Mutations in an antibody Fv against a ricin B lectin domain protein

The binder covered a surface of loops, strands and a short helical stretch on a ricin B lectin domain-containing protein from Cyanophyceae, where hydrophobic side chains lay among charged ones. All structures and binding outcomes described here were predicted by computation, and none was measured.

Target sequence: MPTLNGSYILKAEGAPTGVIDGKVYALLFEEQQSPEKWAITPVPASNEGVVTIQTSDRSKAWTVSSDQEQEQITVEGLNSNSPAPNQVFRIVWPEPDENRLIQLLTNSSSYGIGRNRIEDRSLLPKRIVSRPDGTEIPVWVCEALR

Starting design: VH: QVQLQESGPGLVKPSETLSLTCTVSGFSSSDYIWHWVRQAPGKGLEWLGVIDIDGRTIYNTPFTSRLTISVDTSKNQFSLKLSSVTAADTAVYYCARKDSSYFEHWGQGTLVTVSS VL: EIVLTQSPDFQSVTPKEKVTITCRASQSVYLDLHWYQQKPDQSPKLLIKHVSLLQSGIPSRFSGSGSGTDFTLTINSLEAEDAATYYCQQGSVETTTFGQGTKLEIK

Backbone model:
């Protein structure tokens, strides 16, 4: 299964994602903010599915500040020559014949990445976080852009 | 396990207000984003609207003038009121929780008949 | 509004046969297309999520395929208990919609 490489809309449990104040959110309504067109790039000399995820202008990358559960995913500056370990993520395909359905994990501790379930109590934008260990790993829809 | 139970009068007269309550029970979830869906006899499913814990709502367009959804967090209850009902509003009414982009949890449904 | 059109509306089927139900969307819903089974006097039951992911506890004779606007639910060797009405549902926008339904009856 070829890894992701290119420009994508990433949908977290039905909602496209984008950036609010340097943080990654699931956006429930189009008037809240336009979705980010994420640039996904395989990390050279790494296992299949190990990637960086950058803003469309490639100026910032998905970052988990500590390797802990319930950490907000942010976008931070990226060293283009050597991504930091906390800016590298692992893709898993829950359905082998469908590369557009993915799961996202923190690279070191393999926490699933998804919407913060506490915030599922509101219609406001949902923080994208590392999910608690042992919880179900959410499925994302990954929509390739031309 | 999240459980949903609809309750309310089974018979409502035309031009009156249909009023239903969904009582939510469950072990783990802080999920107070709940949907109402209805199904006229022999017909398909029709989404009505959604409410969050803070009372924010989104209604399906045909119902914006007649539909009110409200929440009482102290009772774990969500309510639906549909004003000025006609025979076309006869249906089984469901409350449901949407997980991701699909509905995994549904109440039993309650039939409301609009008749003189 | 995203309109989902199912085909056929009704089908009389023989046990052990393969059954195919289609759902067509008026615009792309990508992979946010889901399938439900509803038996008389029961709530809808989720069968397949995200086009092809089988819900826990659903028999493997059920499968789904498609993308974008054209989707298919397949029952591979129908059993008598599969007589029901089947609905597709799109969740690509919060104002979700359902197909009109496909009723399967046993011959």
């Amino acid at each position: 299964m070829p890894t992701l490489n290119g420009s994508y809309i990433l949908k977290a449990e039905g909602a496209p994602t984008g950036v609010i104040d340097g943080k990654v959110y699931a956006l429930l309504f189009e008037e809240q903010q336009s979705p980010e067109k994420w640039a996904i790039t395989p990390v050279p000399a790494s296992n299949e599915g190990v990637v960086t995820i950058q803003t469309s202008d490639r100026s910032k990358a998905w970052t988990v500040s500590s390797d802990q559960e319930q950490e907000q995913i942010t976008v931070e500056g990226l060293n283009s020559n050597s991504p930091a370990p906390n800016q590298v993520f692992r893709i898993v395909w829950p359905e082998p014949d469908e590369n557009r359905l993915i799961q996202l994990l923190t690279n070191s501790s393999s926490y699933g990445i998804g919407r913060n379930r506490i915030e599922d109590r509101s219609l406001l934008p949902k923080r994208i976080v590392s999910r608690p260990d042992g919880t179900e790993i959410p499925v994302w829809v990954c929509e390739a852009l031309r | 396990q999240v459980q949903l139970q609809e309750s309310g009068p089974g018979l409502v007269k035309p031009s009156e207000t249909l009023s239903l309550t969904c009582t939510v029970s469950g072990f783990s979830s802080s999920d107070y984003i709940w949907h109402w869906v209805r199904q006229a006899p022999g017909k398909g499913l029709e989404w009505l609207g959604v409410i969050d814990i803070d009372g924010r709502t989104i209604y399906n367009t045909p119902f914006t003038s007649r539909l009110t959804i409200s929440v009482d967090t102290s009772k774990n209850q969500f309510s639906l009121k549909l004003s000025s009902v006609t025979a076309a509003d006869t249906a089984v009414y469901y409350c449901a929780r949407k997980d991701s982009s699909y509905f995994e949890h549904w109440g039993q449904g309650t039939l409301v008949t609009v008749s003189s | 509004e995203i309109v989902l059109t199912q085909s056929p509306d009704f089908q009389s089927v023989t046990p052990k046969e393969k059954v195919t139900i289609t759902c067509r969307a008026s615009q792309s819903v990508y992979l946010d297309l889901h399938w439900y089974q509803q038996k008389p006097d029961q709530s809808p039951k989720l069968l397949i999520k995200h086009v092809s992911l089988l819900q826990s506890g659903i028999p493997s004779r059920f499968s789904g395929s498609g993308s974008g606007t054209d989707f298919t639910l397949t029952i591979n060797s129908l059993e008598a208990e599969d007589a029901a009405t089947y609905y597709c549902q799109q969740g690509s926008v919060e104002t979700t919609t359902f197909g009109q339904g496909t009723k399967l009856e046993i011959k």

Binder residues are marked HC (heavy chain) or LC (light chain), and unmarked residues belong to the target. Numbering runs sequentially along each chain.

1. LC Glu94Val changed a CDR-L3 glutamate that only grazed the target's Leu28 and Phe29. Predicted binding was greatly improved, and this variant became the best design so far. The valine rested against both residues, while neighboring LC Val93 gained contact with Gly14. A small nonpolar side chain probably suited this hydrophobic patch better than a carboxylate, which is costly to withdraw from water.

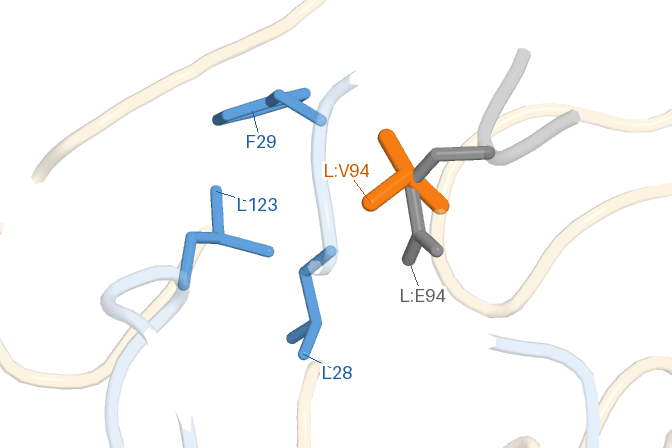
LC Glu94Val is shown with the old side chain in gray, the new one in orange, and target Leu28, Phe29 and Leu123 in blue. The close-ups each come from a single predicted structure, whose polar contacts are dashed; the text goes by what most predictions agree on, which may be fewer bonds.

2. HC Ile58His altered a CDR-H2 contact with Phe29, and LC Leu53Ile altered a CDR-L2 residue lying against Glu95, Leu101 and Val139. The pair was expected to reduce affinity and was set aside. The histidine still met Phe29, but the new isoleucine reached only Glu95 and Leu101. Branching closer to the backbone may have spoiled the fit at LC 53, although this variant did not separate the two mutations.

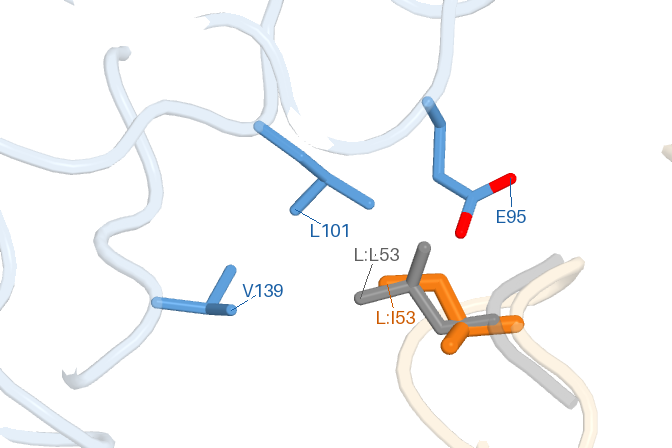
LC Leu53Ile is shown with target Glu95, Leu101 and Val139.

3. HC Ile58His, at the Phe29 contact, was combined with HC Asp99Ser in CDR-H3, where the aspartate had only brushed Arg115 and Arg117. Predicted binding was improved, and both mutations were carried forward. The histidine stayed on Phe29, and the serine's backbone formed a hydrogen bond to Arg115. Elsewhere, HC Val50 met Leu123 and LC Val93 gained a backbone hydrogen bond with Gly14. The loops may have settled more favorably, but neither mutation could be credited alone.

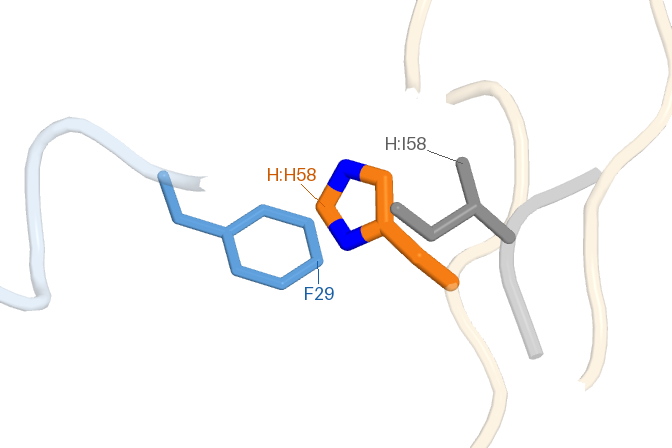
HC Ile58His is shown beside target Phe29.

4. LC Val93Asn and LC Val94Tyr replaced adjacent valines. The first had touched Leu28 and shared a backbone hydrogen bond with Gly14, while the second had touched Leu28, Phe29 and Leu123. Predicted binding was greatly reduced, so both valines stayed. The tyrosine kept the same partners, but the asparagine lost the Gly14 bond and made only glancing contacts, and LC Tyr30 lost its hydrogen bond to Cys142. Added polarity, added bulk or both may have unsettled the light chain's fit.

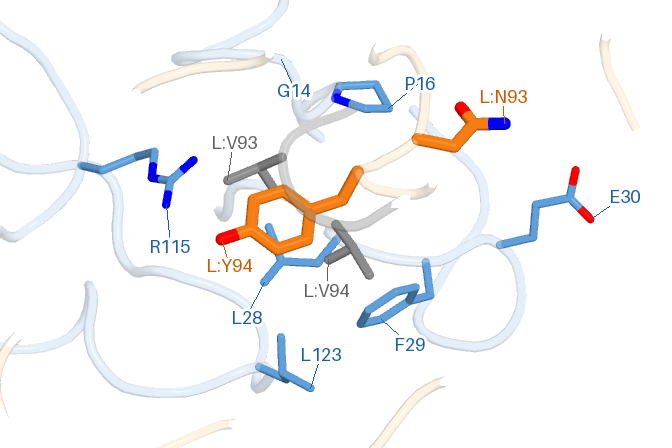
LC Val93Asn and LC Val94Tyr are shown with target residues including Gly14, Leu28, Phe29 and Leu123.

5. HC Ile33Leu reshaped a CDR-H1 side chain that lay across Arg121, Ser122 and Leu123. Predicted binding was essentially unchanged, and the isoleucine was retained. Leucine touched Ser122 and Leu123 but not Arg121, while HC Arg56 picked up a contact with Leu123. Either aliphatic shape seemed adequate here.

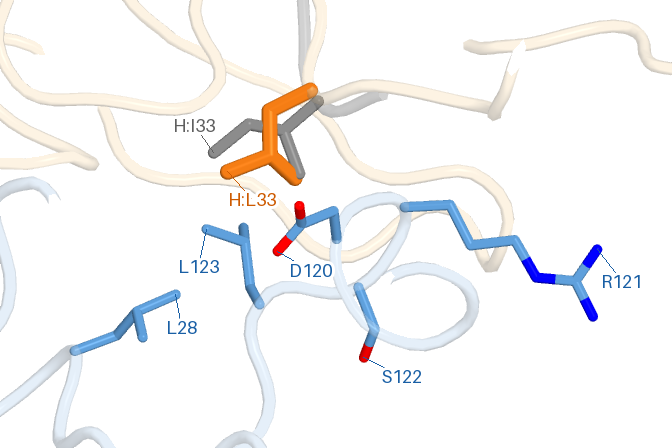
HC Ile33Leu is shown with target Leu28 and Asp120 through Leu123.

6. HC Asp52Met replaced a CDR-H2 aspartate that touched Ser122 and Leu123 and hydrogen-bonded to the Leu123 backbone. The mutation was expected to reduce affinity and was not kept. Methionine retained only the packing against Leu123, and HC Ile33 and HC Val50 also lost contacts. The likely cost was the hydrogen bond: even beside a hydrophobic side chain, the target's backbone can need a polar partner.

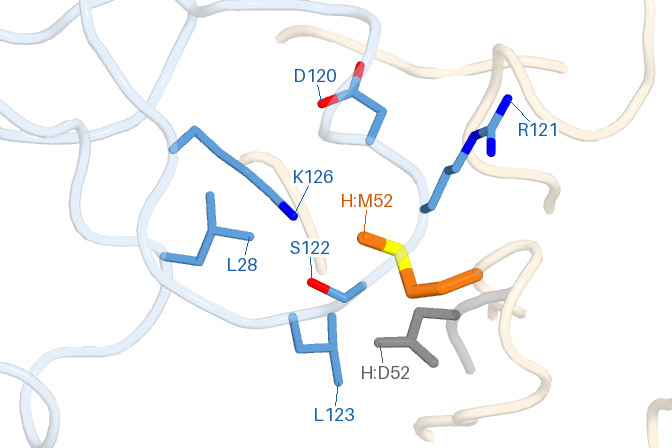
HC Asp52Met is shown with target residues including Arg121, Ser122, Leu123 and Lys126.

7. HC Ser99Gly removed the side chain from the residue whose backbone bonded to Arg115. This left predicted binding about the same, and the serine remained. Glycine made the same hydrogen bond, suggesting that the main chain mattered more here than the serine hydroxyl.

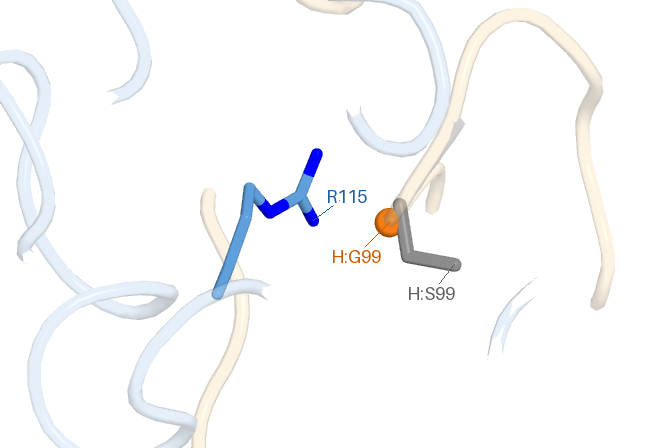
HC Ser99Gly is shown beside target Arg115.

8. HC Ser101Gln lengthened a CDR-H3 residue that scarcely reached Glu13 and Gly14. Predicted binding was reduced, and the variant was dropped. The glutamine pressed against Gly14 and HC Ser100 gained a hydrogen bond to the Glu13 backbone, but LC Val93 lost its backbone bond with Gly14. The longer side chain may have crowded a target loop that both chains contacted.

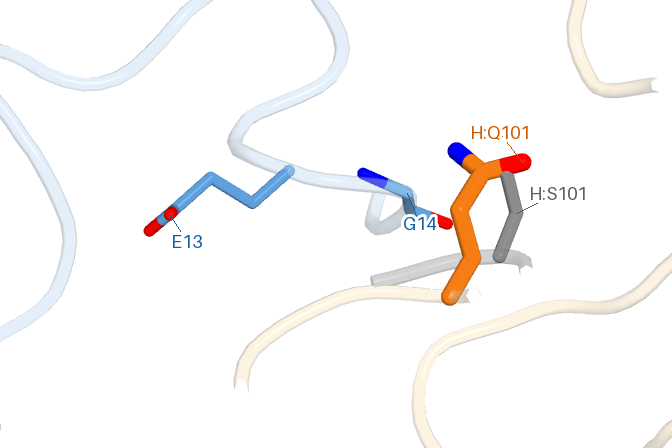
HC Ser101Gln is shown with target Glu13 and Gly14.

9. LC His50Glu put an acid in place of a CDR-L2 histidine resting on Leu101. Predicted binding fell sharply, and the histidine was kept. The variant could not be placed reliably on the target, so its contacts were uncertain. One possible explanation was that a negative charge suited neither nonpolar Leu101 nor a surrounding surface bearing Glu95 and Glu98.

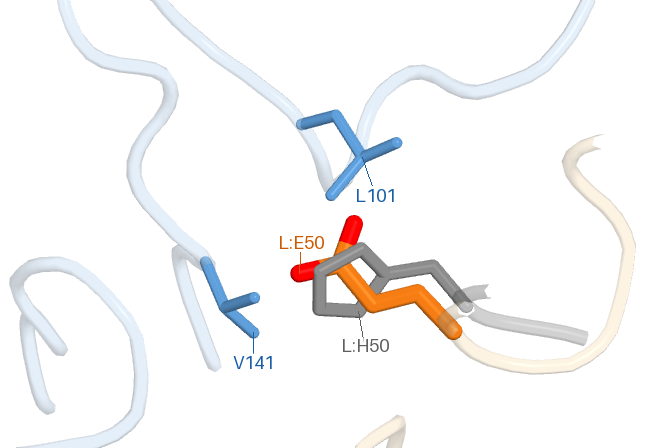
LC His50Glu is shown with target Leu101 and Val141.

10. HC Ile53Arg came with HC Ser100Thr. The CDR-H2 isoleucine had lain against Arg121 and shared a backbone hydrogen bond with it, while the serine had touched Glu13. Together the mutations were expected to reduce affinity greatly, and neither was adopted. Those contacts all persisted, but the new arginine brought its positive charge close to Arg121. Repulsion was a plausible cause, though the threonine could also have contributed.

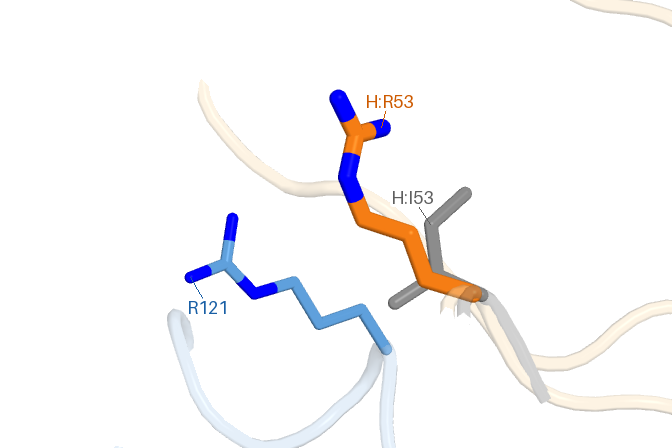
HC Ile53Arg is shown beside target Arg121.

11. LC Tyr30Thr shortened a CDR-L1 residue that spanned Arg100, Val141, Cys142 and Glu143 and hydrogen-bonded to the Cys142 backbone. Predicted binding was roughly unchanged, and the best design so far kept its tyrosine. Threonine still touched Glu143 and formed a hydrogen bond to Lys11, while LC Leu31 reached Glu98. These new interactions may have offset the loss of the ring.

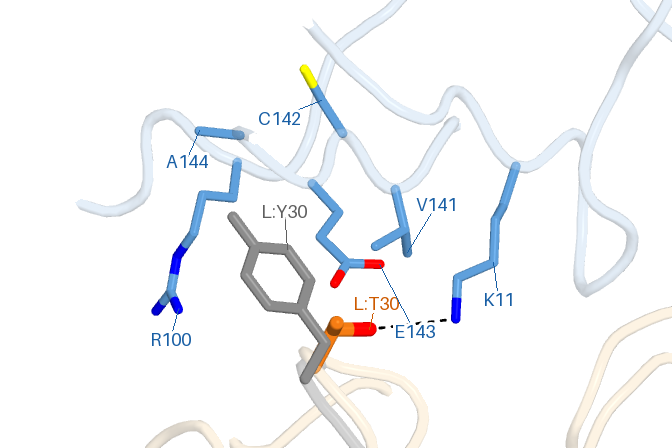
LC Tyr30Thr is shown with target Lys11, Arg100 and Val141 through Ala144.

12. HC Ile53Gly removed the side chain lying against Arg121, and LC Leu53Phe enlarged the one touching Glu95 and Leu101. A large reduction in predicted binding followed, and both were discarded. Glycine preserved the backbone bond with Arg121 but lost the packing, while phenylalanine met only Glu95. Either loss of nonpolar contact could have been responsible.

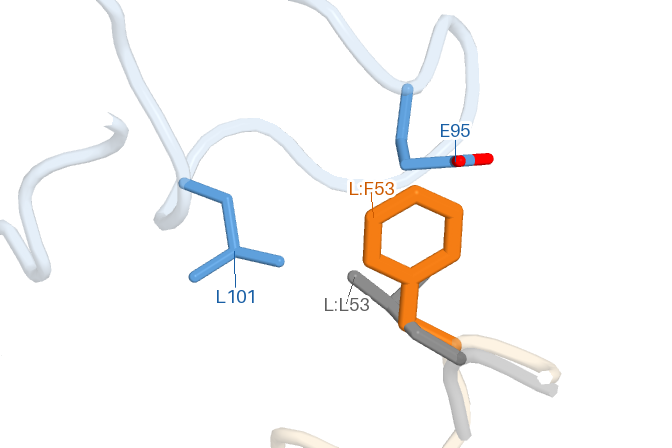
LC Leu53Phe is shown with target Glu95 and Leu101.

13. HC Val50Ile and HC Ser100Gln enlarged residues touching Leu123 and Glu13, respectively. Predicted binding was greatly reduced, leaving the best design so far as it was. Both new side chains kept their partners, and LC Val93 traded its backbone bond with Gly14 for simple contact. Extra bulk may have shifted the loops, but the contacts did not explain the size of the drop or which mutation caused it.

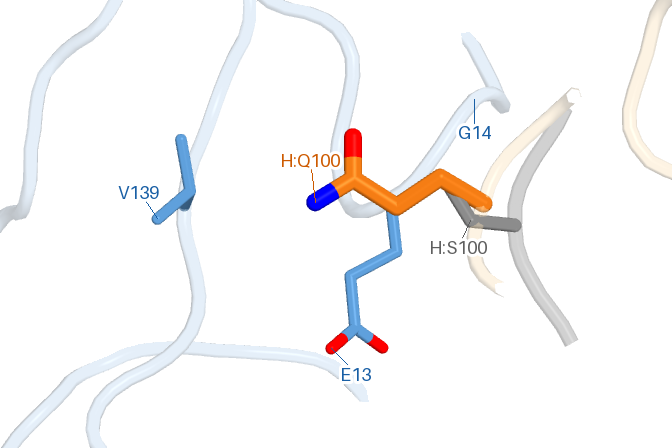
HC Ser100Gln is shown with target Glu13, Gly14 and Val139.

14. HC Ser29Val changed a CDR-H1 residue that made no consistent contact with the target. It was expected to enhance affinity and was carried forward. The valine also lacked a stable target partner, and the only added contact was between LC Val93 and Gly14. An indirect effect on loop shape was possible, but the contacts did not account for the gain.

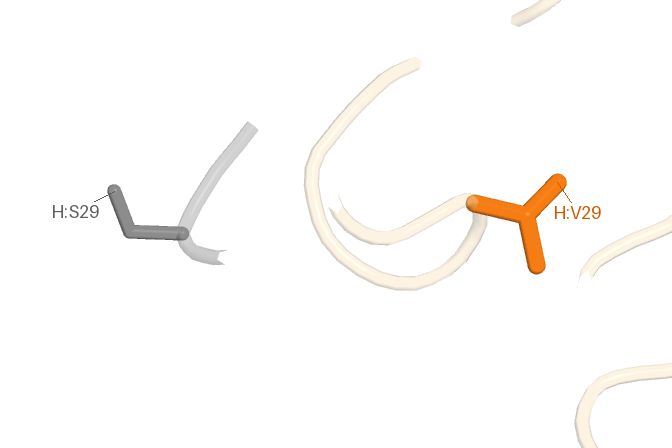
HC Ser29Val is shown with the old binder laid onto the new pose and no target residue near enough to draw.

The best design overall carried HC Ser29Val, HC Ile58His, HC Asp99Ser and LC Glu94Val. Its predicted binding was greatly improved over the start, and its interface was modelled with confidence.

Final design: VH: QVQLQESGPGLVKPSETLSLTCTVSGFSVSDYIWHWVRQAPGKGLEWLGVIDIDGRTHYNTPFTSRLTISVDTSKNQFSLKLSSVTAADTAVYYCARKSSSYFEHWGQGTLVTVSS VL: EIVLTQSPDFQSVTPKEKVTITCRASQSVYLDLHWYQQKPDQSPKLLIKHVSLLQSGIPSRFSGSGSGTDFTLTINSLEAEDAATYYCQQGSVVTTTFGQGTKLEIK

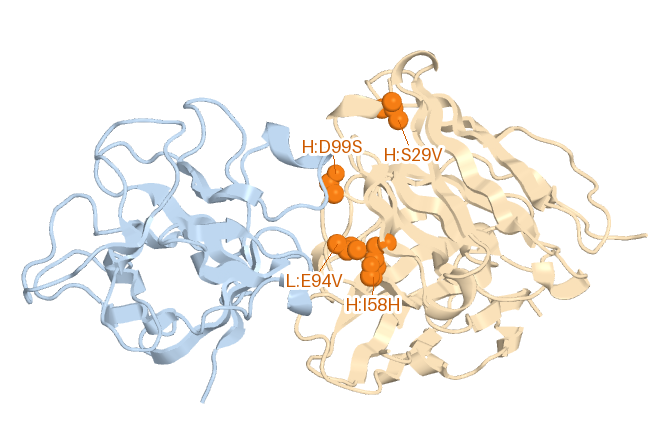
The final complex is shown with the target in pale blue, the binder in pale orange, and side chains that differ from the start as orange spheres.

Against this target, the predictions favored compact nonpolar side chains on the Leu28 and Phe29 patch, most clearly valine at LC 94, with LC Val93 beside it bonded to the Gly14 backbone. Along Asp120 to Leu123, they favored a hydrogen-bonding aspartate at HC 52, isoleucine or leucine at HC 33 and, on the evidence of paired mutations only, isoleucine at HC 53. Leu101 was best covered by LC His50 and probably LC Leu53. The final design also kept the salt bridge from LC Asp32 to Lys11, whose importance was not tested.

Small residues were favored at HC 99 to 101, as was valine at HC 29, while histidine was accommodated at HC 58 and either tyrosine or threonine served at LC 30. The predictions argued against glutamate at LC 50 or LC 94 and against giving up the hydrogen bond from HC 52. More tentatively, they disfavored positive charge beside Arg121 and added bulk near Glu13 and Gly14.